Client: The site on cytochrome b5 mixes acidic side chains with exposed hydrophobic ones, so a binder has to cover greasy surface without stranding a charge away from water. I have a 92-residue minibinder that faces it with two helices.

The target sequence is: MEANDSSKSHEGVPKVFSLKEVSKHSSSDSCWIVIQDNVYDVTNFLNEHPGGEDVLLGQAGMDATEIFQIVGHSMDAHEMMKEYWIGELSDEYKKFKKDTE

The starting binder is: LSAEDRAAGIFMEFALLAREAAQRLGGAAARERIARMLVDNIIRVAEKNGIRPPSREEQLDLMRDALSRPGSAENDREIRERYRRLAERAQQ

The predicted pose of the binder on its target:
């Protein structure tokens, strides 16, 4: 009864990830980043983008919102990231959208 | 490419990406915040590539300089070479 049922919970809803789960994807073989509480799997982008892989690898498994806001003013970057979207952070980790003070 | 050359390339990529934003924001405090963020990221990239990075303070000093200068081939070449020497020493 226990073997699994997370895949069923995602049927028809965006997939939701914890930061701990995202942090497991911190290598060139599996690279996920978080931007504004959205989760992106950019592993294939690393293989396809000449010379850009090191920048994304530094964000691997982590929240990249702040650096993206500084350097990501390009319309092409925003559109490109849509292709790699895989889900969103769970509500308990959405600190960047909430004033906790 | 040597580890030093790869490390210098990583550093310059971050510095060039952020230079306009850092200079547009205009303040030393904004440049400092950006420099710290970039350097922490560069350290993570170096570690994931098996490269021993220069110390955080050495990198911060150079990033502050890189973000405050006007962009030119001469300035960028100088910054890159200074970083390369730091990275070479870190491998020792």

Consultant: As we go through swaps in the binder, bear in mind that every structure and every shift in binding is computed, with nothing measured.

Client: Summarise what arginine in place of Asn49 does to binding.

Consultant: Greatly enhanced binding is predicted. Asn49, on helix 2, only grazes the target's Leu57, whereas the longer, positive arginine forms a salt bridge with target Asp54, the likely source of the gain. Elsewhere, binder Arg24 and Asn41 gain hydrogen bonds to the target backbone, and Lys48 loses one. This mutant becomes the best design so far.

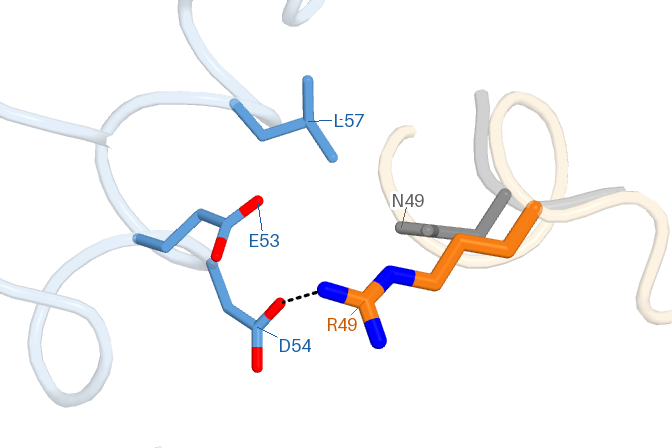
Arginine in place of Asn49 near target Glu53, Asp54 and Leu57, with the old side chain gray, the new one orange and target residues blue. Dashes in these pictures mark polar contacts in a single prediction; the text counts only contacts that most of the models share.

Client: Building on that, is affinity lost with threonine in place of Leu17, glutamate in place of Ile34 and lysine in place of Val45?

Consultant: Yes, predicted affinity falls sharply. Leu17 sits at the edge of target Val55 and Val71, Ile34 rests on target Ile70, and Val45 lies against target Asp54. The mutant cannot be placed reliably, so its contacts are unknown. Putting polar or charged groups at three hydrophobic positions is plausibly costly, but the blame can't be divided.

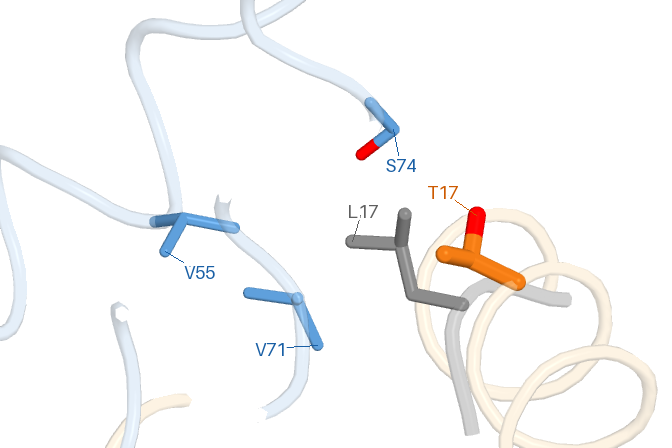
Threonine in place of Leu17, overlaid on the earlier design's pose, with target Val55, Val71 and Ser74.

Client: Up, down or flat: how does lysine in place of Arg33 affect binding?

Consultant: Flat, by prediction. Both side chains form a salt bridge from helix 2 to target Glu66, which suggests that either positive group serves. With no clear gain, Arg33 stays.

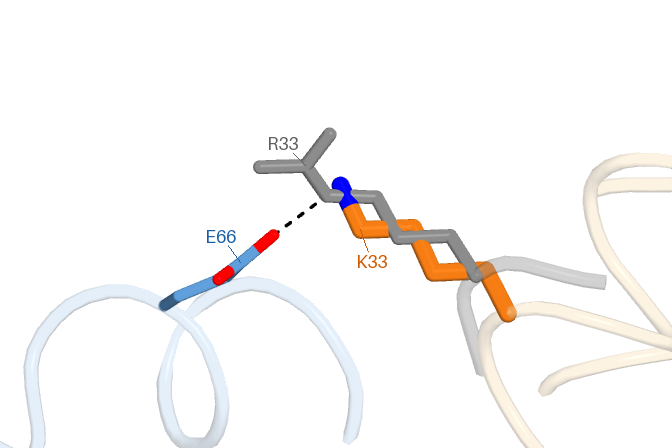
Lysine in place of Arg33 beside target Glu66.

Client: What is the consequence of combining that same lysine with tryptophans in place of Ala21 and Arg24?

Consultant: Much weaker computed binding. Ala21 nestles against target Ile70, and Arg24 donates a hydrogen bond to that residue's backbone. No trustworthy arrangement emerges for the mutant. Since Lys33 is tolerated alone, suspicion falls on the tryptophans, whose bulk may not fit where helix 1 meets the target.

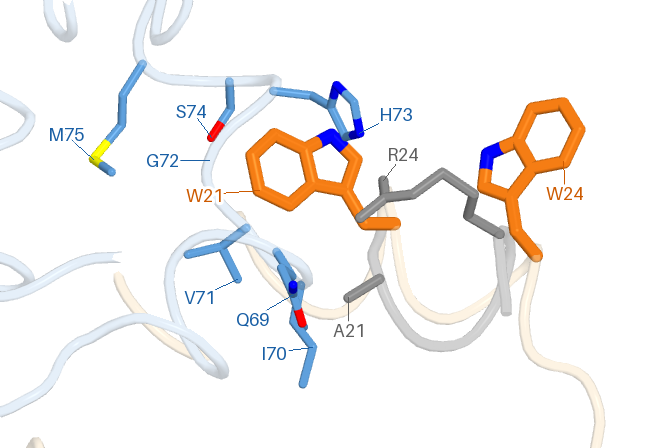
Tryptophans in place of Ala21 and Arg24, overlaid on the earlier design's pose, along target Gln69 to Met75.

Client: Does affinity suffer with phenylalanines in place of Leu17 and Lys48, plus tyrosine in place of Arg49?

Consultant: Yes, a large loss is expected. Phe17 meets target Val71, and Phe48 keeps the lysine's contact with target Leu57 while adding target Ser28. Tyr49 also touches Leu57, but offers target Asp54 a hydrogen bond instead of a salt bridge. The new packing may not repay the lost charge pairing, though no swap is isolated.

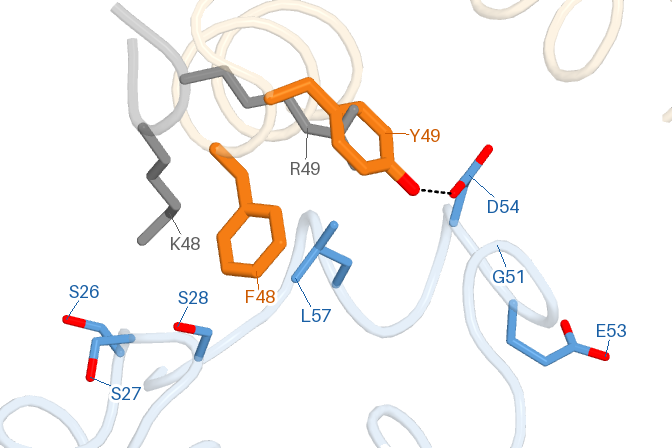
Phenylalanine in place of Lys48 and tyrosine in place of Arg49, with target Ser28, Asp54 and Leu57.

Client: Is binding up, down or flat with arginine in place of Met37?

Consultant: Far down, as modelled. Met37 reaches from helix 2 across target Glu66, Ile67 and Ile70, while the mutant has no dependable docked position. Arginine might seem a match for the glutamate, but its charged tip probably sits poorly beside two isoleucines.

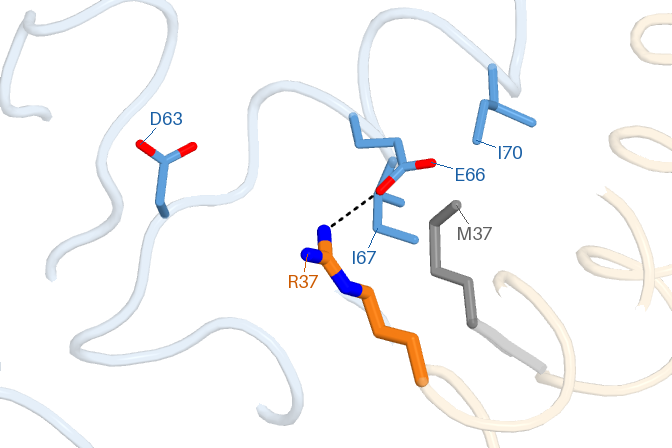
Arginine in place of Met37, with target Asp63, Glu66, Ile67 and Ile70.

Client: Sum up the effect of tyrosine in place of Glu13.

Consultant: Strongly reduced binding is the prediction. Glu13, on helix 1, holds a negative charge close to target Asp54. Tyrosine removes that repulsion and lies against target Asp54 and Val55. That sounds helpful, so the contacts don't explain the loss.

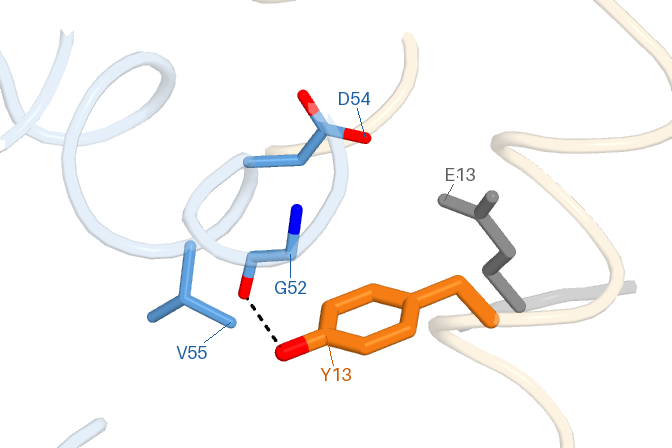
Tyrosine in place of Glu13, with target Gly52, Asp54 and Val55.

Client: Is affinity lost with threonine in place of Ile10, glutamine in place of Phe14 and leucine in place of Met37?

Consultant: No, the mutant gains predicted affinity. Ile10 hardly reaches target Asp54, while Thr10 hydrogen-bonds to it. Gln14 keeps the phenylalanine's contact with target Val55 but not Asp54, and Leu37 retains only target Glu66 of the methionine's partners. Binder Glu13 now hydrogen-bonds to the backbone of target Glu53 and Asp54, and binder Leu17 settles on Val55, although binder Val45 leaves Asp54.

Smaller, polar side chains may let helix 1 fit this acidic stretch better, but the credit belongs to the set. All three swaps join Arg49 in the best design so far.

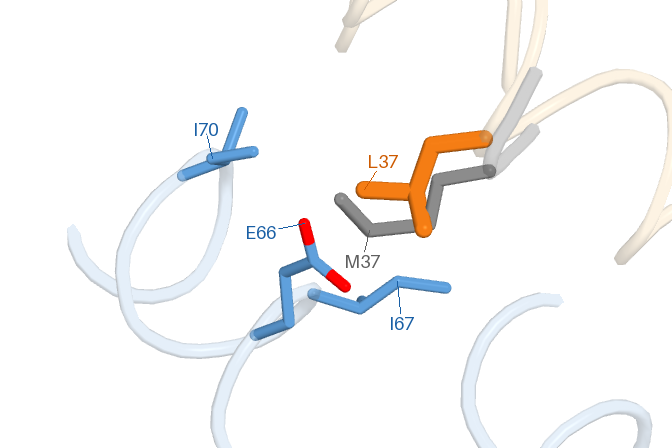
Leucine in place of Met37, with target Glu66, Ile67 and Ile70.

Client: Up, down or flat for lysine in place of Glu13, with phenylalanines in place of Glu20 and Leu38?

Consultant: Down, according to the prediction. Lys13 finds no lasting partner despite the nearby acids, and the glutamate's backbone hydrogen bonds are gone. Position 20 remains marginal, while Phe38 meets target Ile67 more fully than leucine does. Binder Lys48 gains backbone bonds, but it, Asn41 and Arg44 each lose some packing. Losing Glu13 is one plausible cause among several.

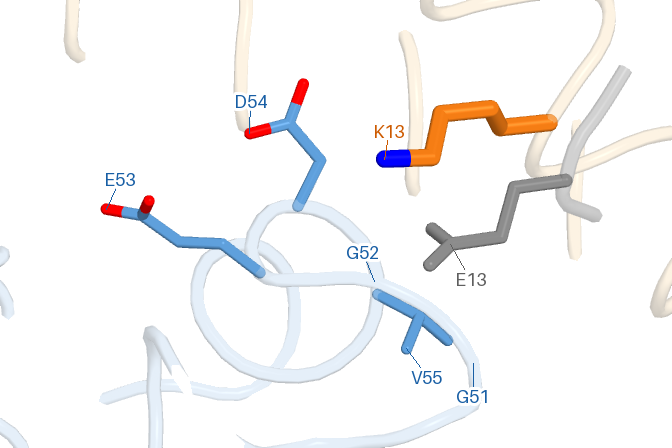
Lysine in place of Glu13 beside target Gly51 to Val55.

Client: What happens to binding with histidine in place of Glu20, lysine in place of Leu37 and phenylalanine in place of Arg44?

Consultant: It is predicted to weaken greatly, and no credible complex emerges. Glu20 only skims target Ser74, but Leu37 leans on target Glu66, and Arg44 lies on target Met62 while hydrogen-bonding to the backbone of target Gly58. Phenylalanine cannot make that bond, and Lys37 echoes the unfavorable arginine there. Either could contribute.

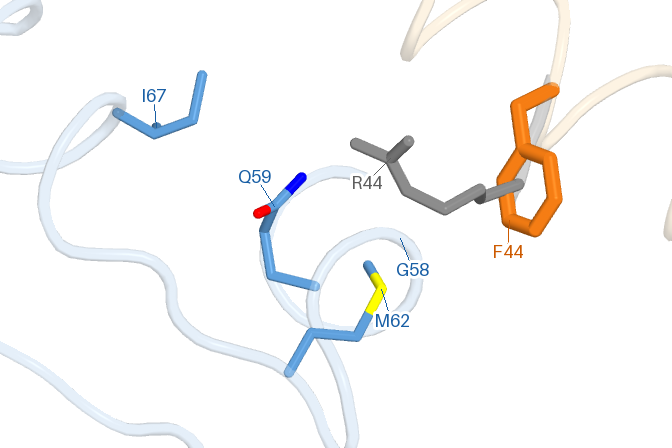
Phenylalanine in place of Arg44, with target Gly58, Gln59, Met62 and Ile67.

Client: Does tyrosine in place of Lys48 cost affinity?

Consultant: Yes, modelled affinity is lower. Lys48, on helix 2, runs along target Leu57 and Gly58 and hydrogen-bonds to the backbone of target Ser26. Tyrosine touches Ser26 and Leu57 and bonds to the backbone of target Ala60 instead. Meanwhile binder Glu13 loses its bond to target Asp54, so accommodating the ring may shift the binder.

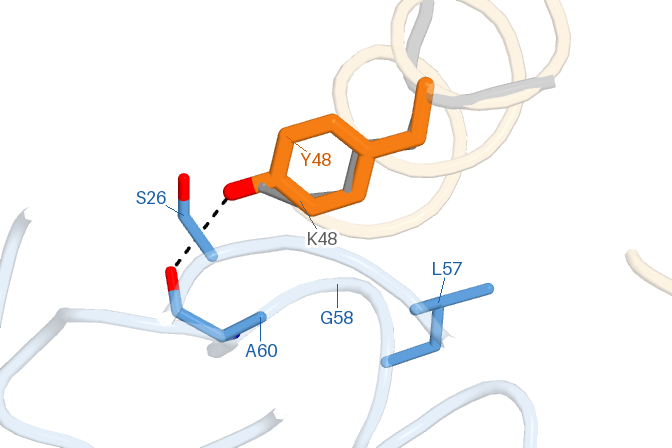
Tyrosine in place of Lys48, with target Ser26, Leu57, Gly58 and Ala60.

Client: And serine in place of Lys48: up, down or flat?

Consultant: Steeply down, in the computed ranking. Serine scarcely reaches target Leu57 and lacks the lysine's bond to target Ser26. Binder Val45 regains target Asp54, but on helix 1, Glu13 loses its backbone bonds and Leu17 leaves target Val55. Such a small, polar residue probably supplies too little packing to keep the binder seated.

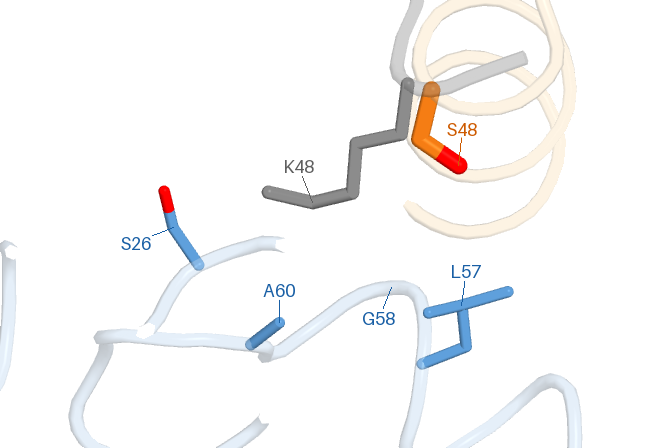
Serine in place of Lys48, with target Ser26, Leu57, Gly58 and Ala60.

Client: Summarise the result of lysine in place of Val45, on its own.

Consultant: Greatly reduced binding is expected. Val45 rests against target Leu57, and the mutant's placement is too uncertain to read. A long, charged side chain likely fits badly in this compact hydrophobic contact, which may also bear on the earlier triple mutant containing it.

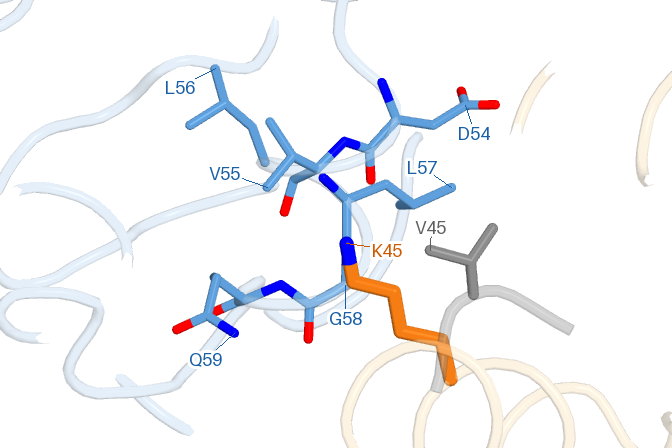
Lysine in place of Val45, overlaid on the earlier design's pose, with target Asp54 to Gln59.

Client: Does the binder lose affinity with valine in place of Lys48?

Consultant: No, predicted affinity is about the same. Valine gives up the hydrogen bond to target Ser26, but keeps contact with target Leu57 and adds target Ser27. Taken with serine and tyrosine, this suggests that the position needs aliphatic surface against Leu57 more than it needs a charge. Lys48 is retained.

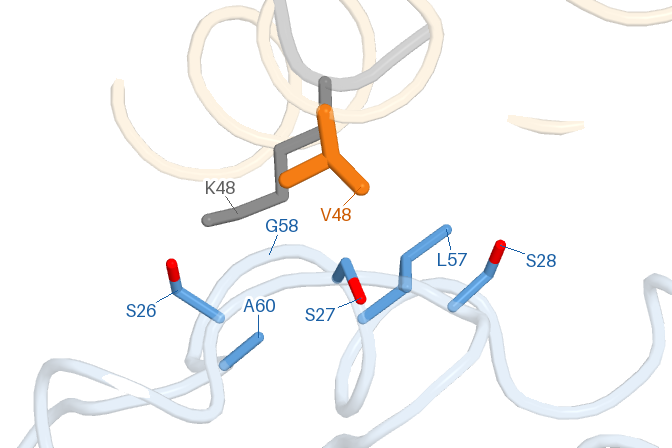
Valine in place of Lys48, with target Ser26, Ser27 and Leu57.

Client: Which way does binding go with arginine in place of Glu13, threonine in place of Leu17 and asparagine in place of Arg49?

Consultant: Down, as predicted. Arg13 trades the glutamate's backbone bonds for a salt bridge to target Asp54, while Asn49 gives up the existing bridge to that residue. Thr17 keeps target Val71 but loses Val55. Binder Thr10 also loses its hydrogen bond, and Gln14 its packing. The new bridge apparently cannot cover these combined losses.

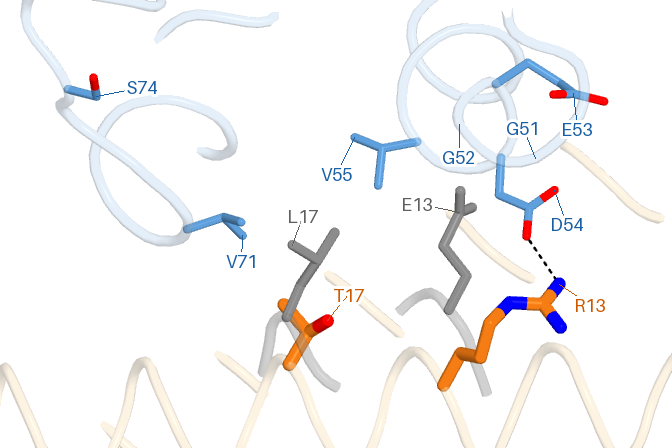
Arginine in place of Glu13 and threonine in place of Leu17, with target Asp54, Val55 and Val71.

Client: What is the effect of lysine in place of Thr10, serine in place of Glu13 and tryptophan in place of Asn41?

Consultant: Far weaker modelled binding, with no convincing bound arrangement. Thr10 and Glu13 supply hydrogen bonds around target Asp54. Asn41 tucks against target Gly58 and Ile67, bonding to target Gln59 and the backbone of target Val55. Tryptophan may be too large for that space, but all three swaps remove bonding groups, so none can be singled out.

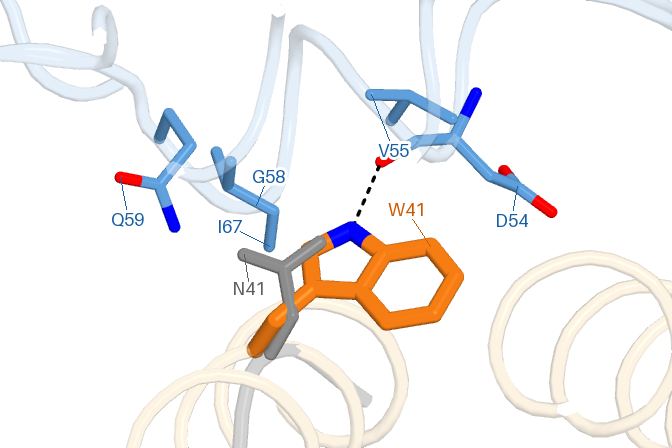
Tryptophan in place of Asn41, with target Val55, Gly58, Gln59 and Ile67.

Client: Which design ranks best overall?

Consultant: The one with threonine in place of Ile10, glutamine in place of Phe14, leucine in place of Met37 and arginine in place of Asn49. It is predicted to bind far better than the start, and its interface is modelled with confidence.

Its sequence is: LSAEDRAAGTFMEQALLAREAAQRLGGAAARERIARLLVDNIIRVAEKRGIRPPSREEQLDLMRDALSRPGSAENDREIRERYRRLAERAQQ

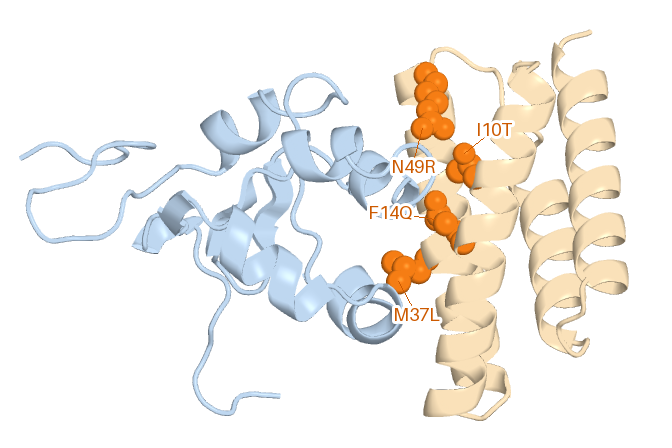
The whole final complex, with the target pale blue, the binder pale orange and the side chains that differ from the start as orange spheres.

Client: So what does this target want from a binder?

Consultant: The predictions favor polar partners around target Asp54. The clearest is arginine at binder position 49. Threonine at 10 adds a hydrogen bond, though its benefit is seen only together with Gln14 and Leu37. Glutamate at 13 is worth keeping despite its charge, perhaps because it can bond to the target backbone.

For the target's hydrophobic surface, they favor modest aliphatic side chains: Leu17 against target Val55 and Val71, Ala21 and Ile34 against target Ile70, and Val45 with either lysine or valine at 48 against target Leu57. Arginine or lysine at 33 pairs with target Glu66. Binder Arg24, Asn41 and Arg44 hold the target backbone, though they, like positions 17, 21 and 34, are only changed in combinations.

They disfavor positive charge at 37 or 45, tyrosine at 13, serine or tyrosine at 48, and probably large rings in snug positions. Acidic as the site is, an added positive charge seems to pay only where it reaches a carboxylate without displacing good packing or backbone hydrogen bonds.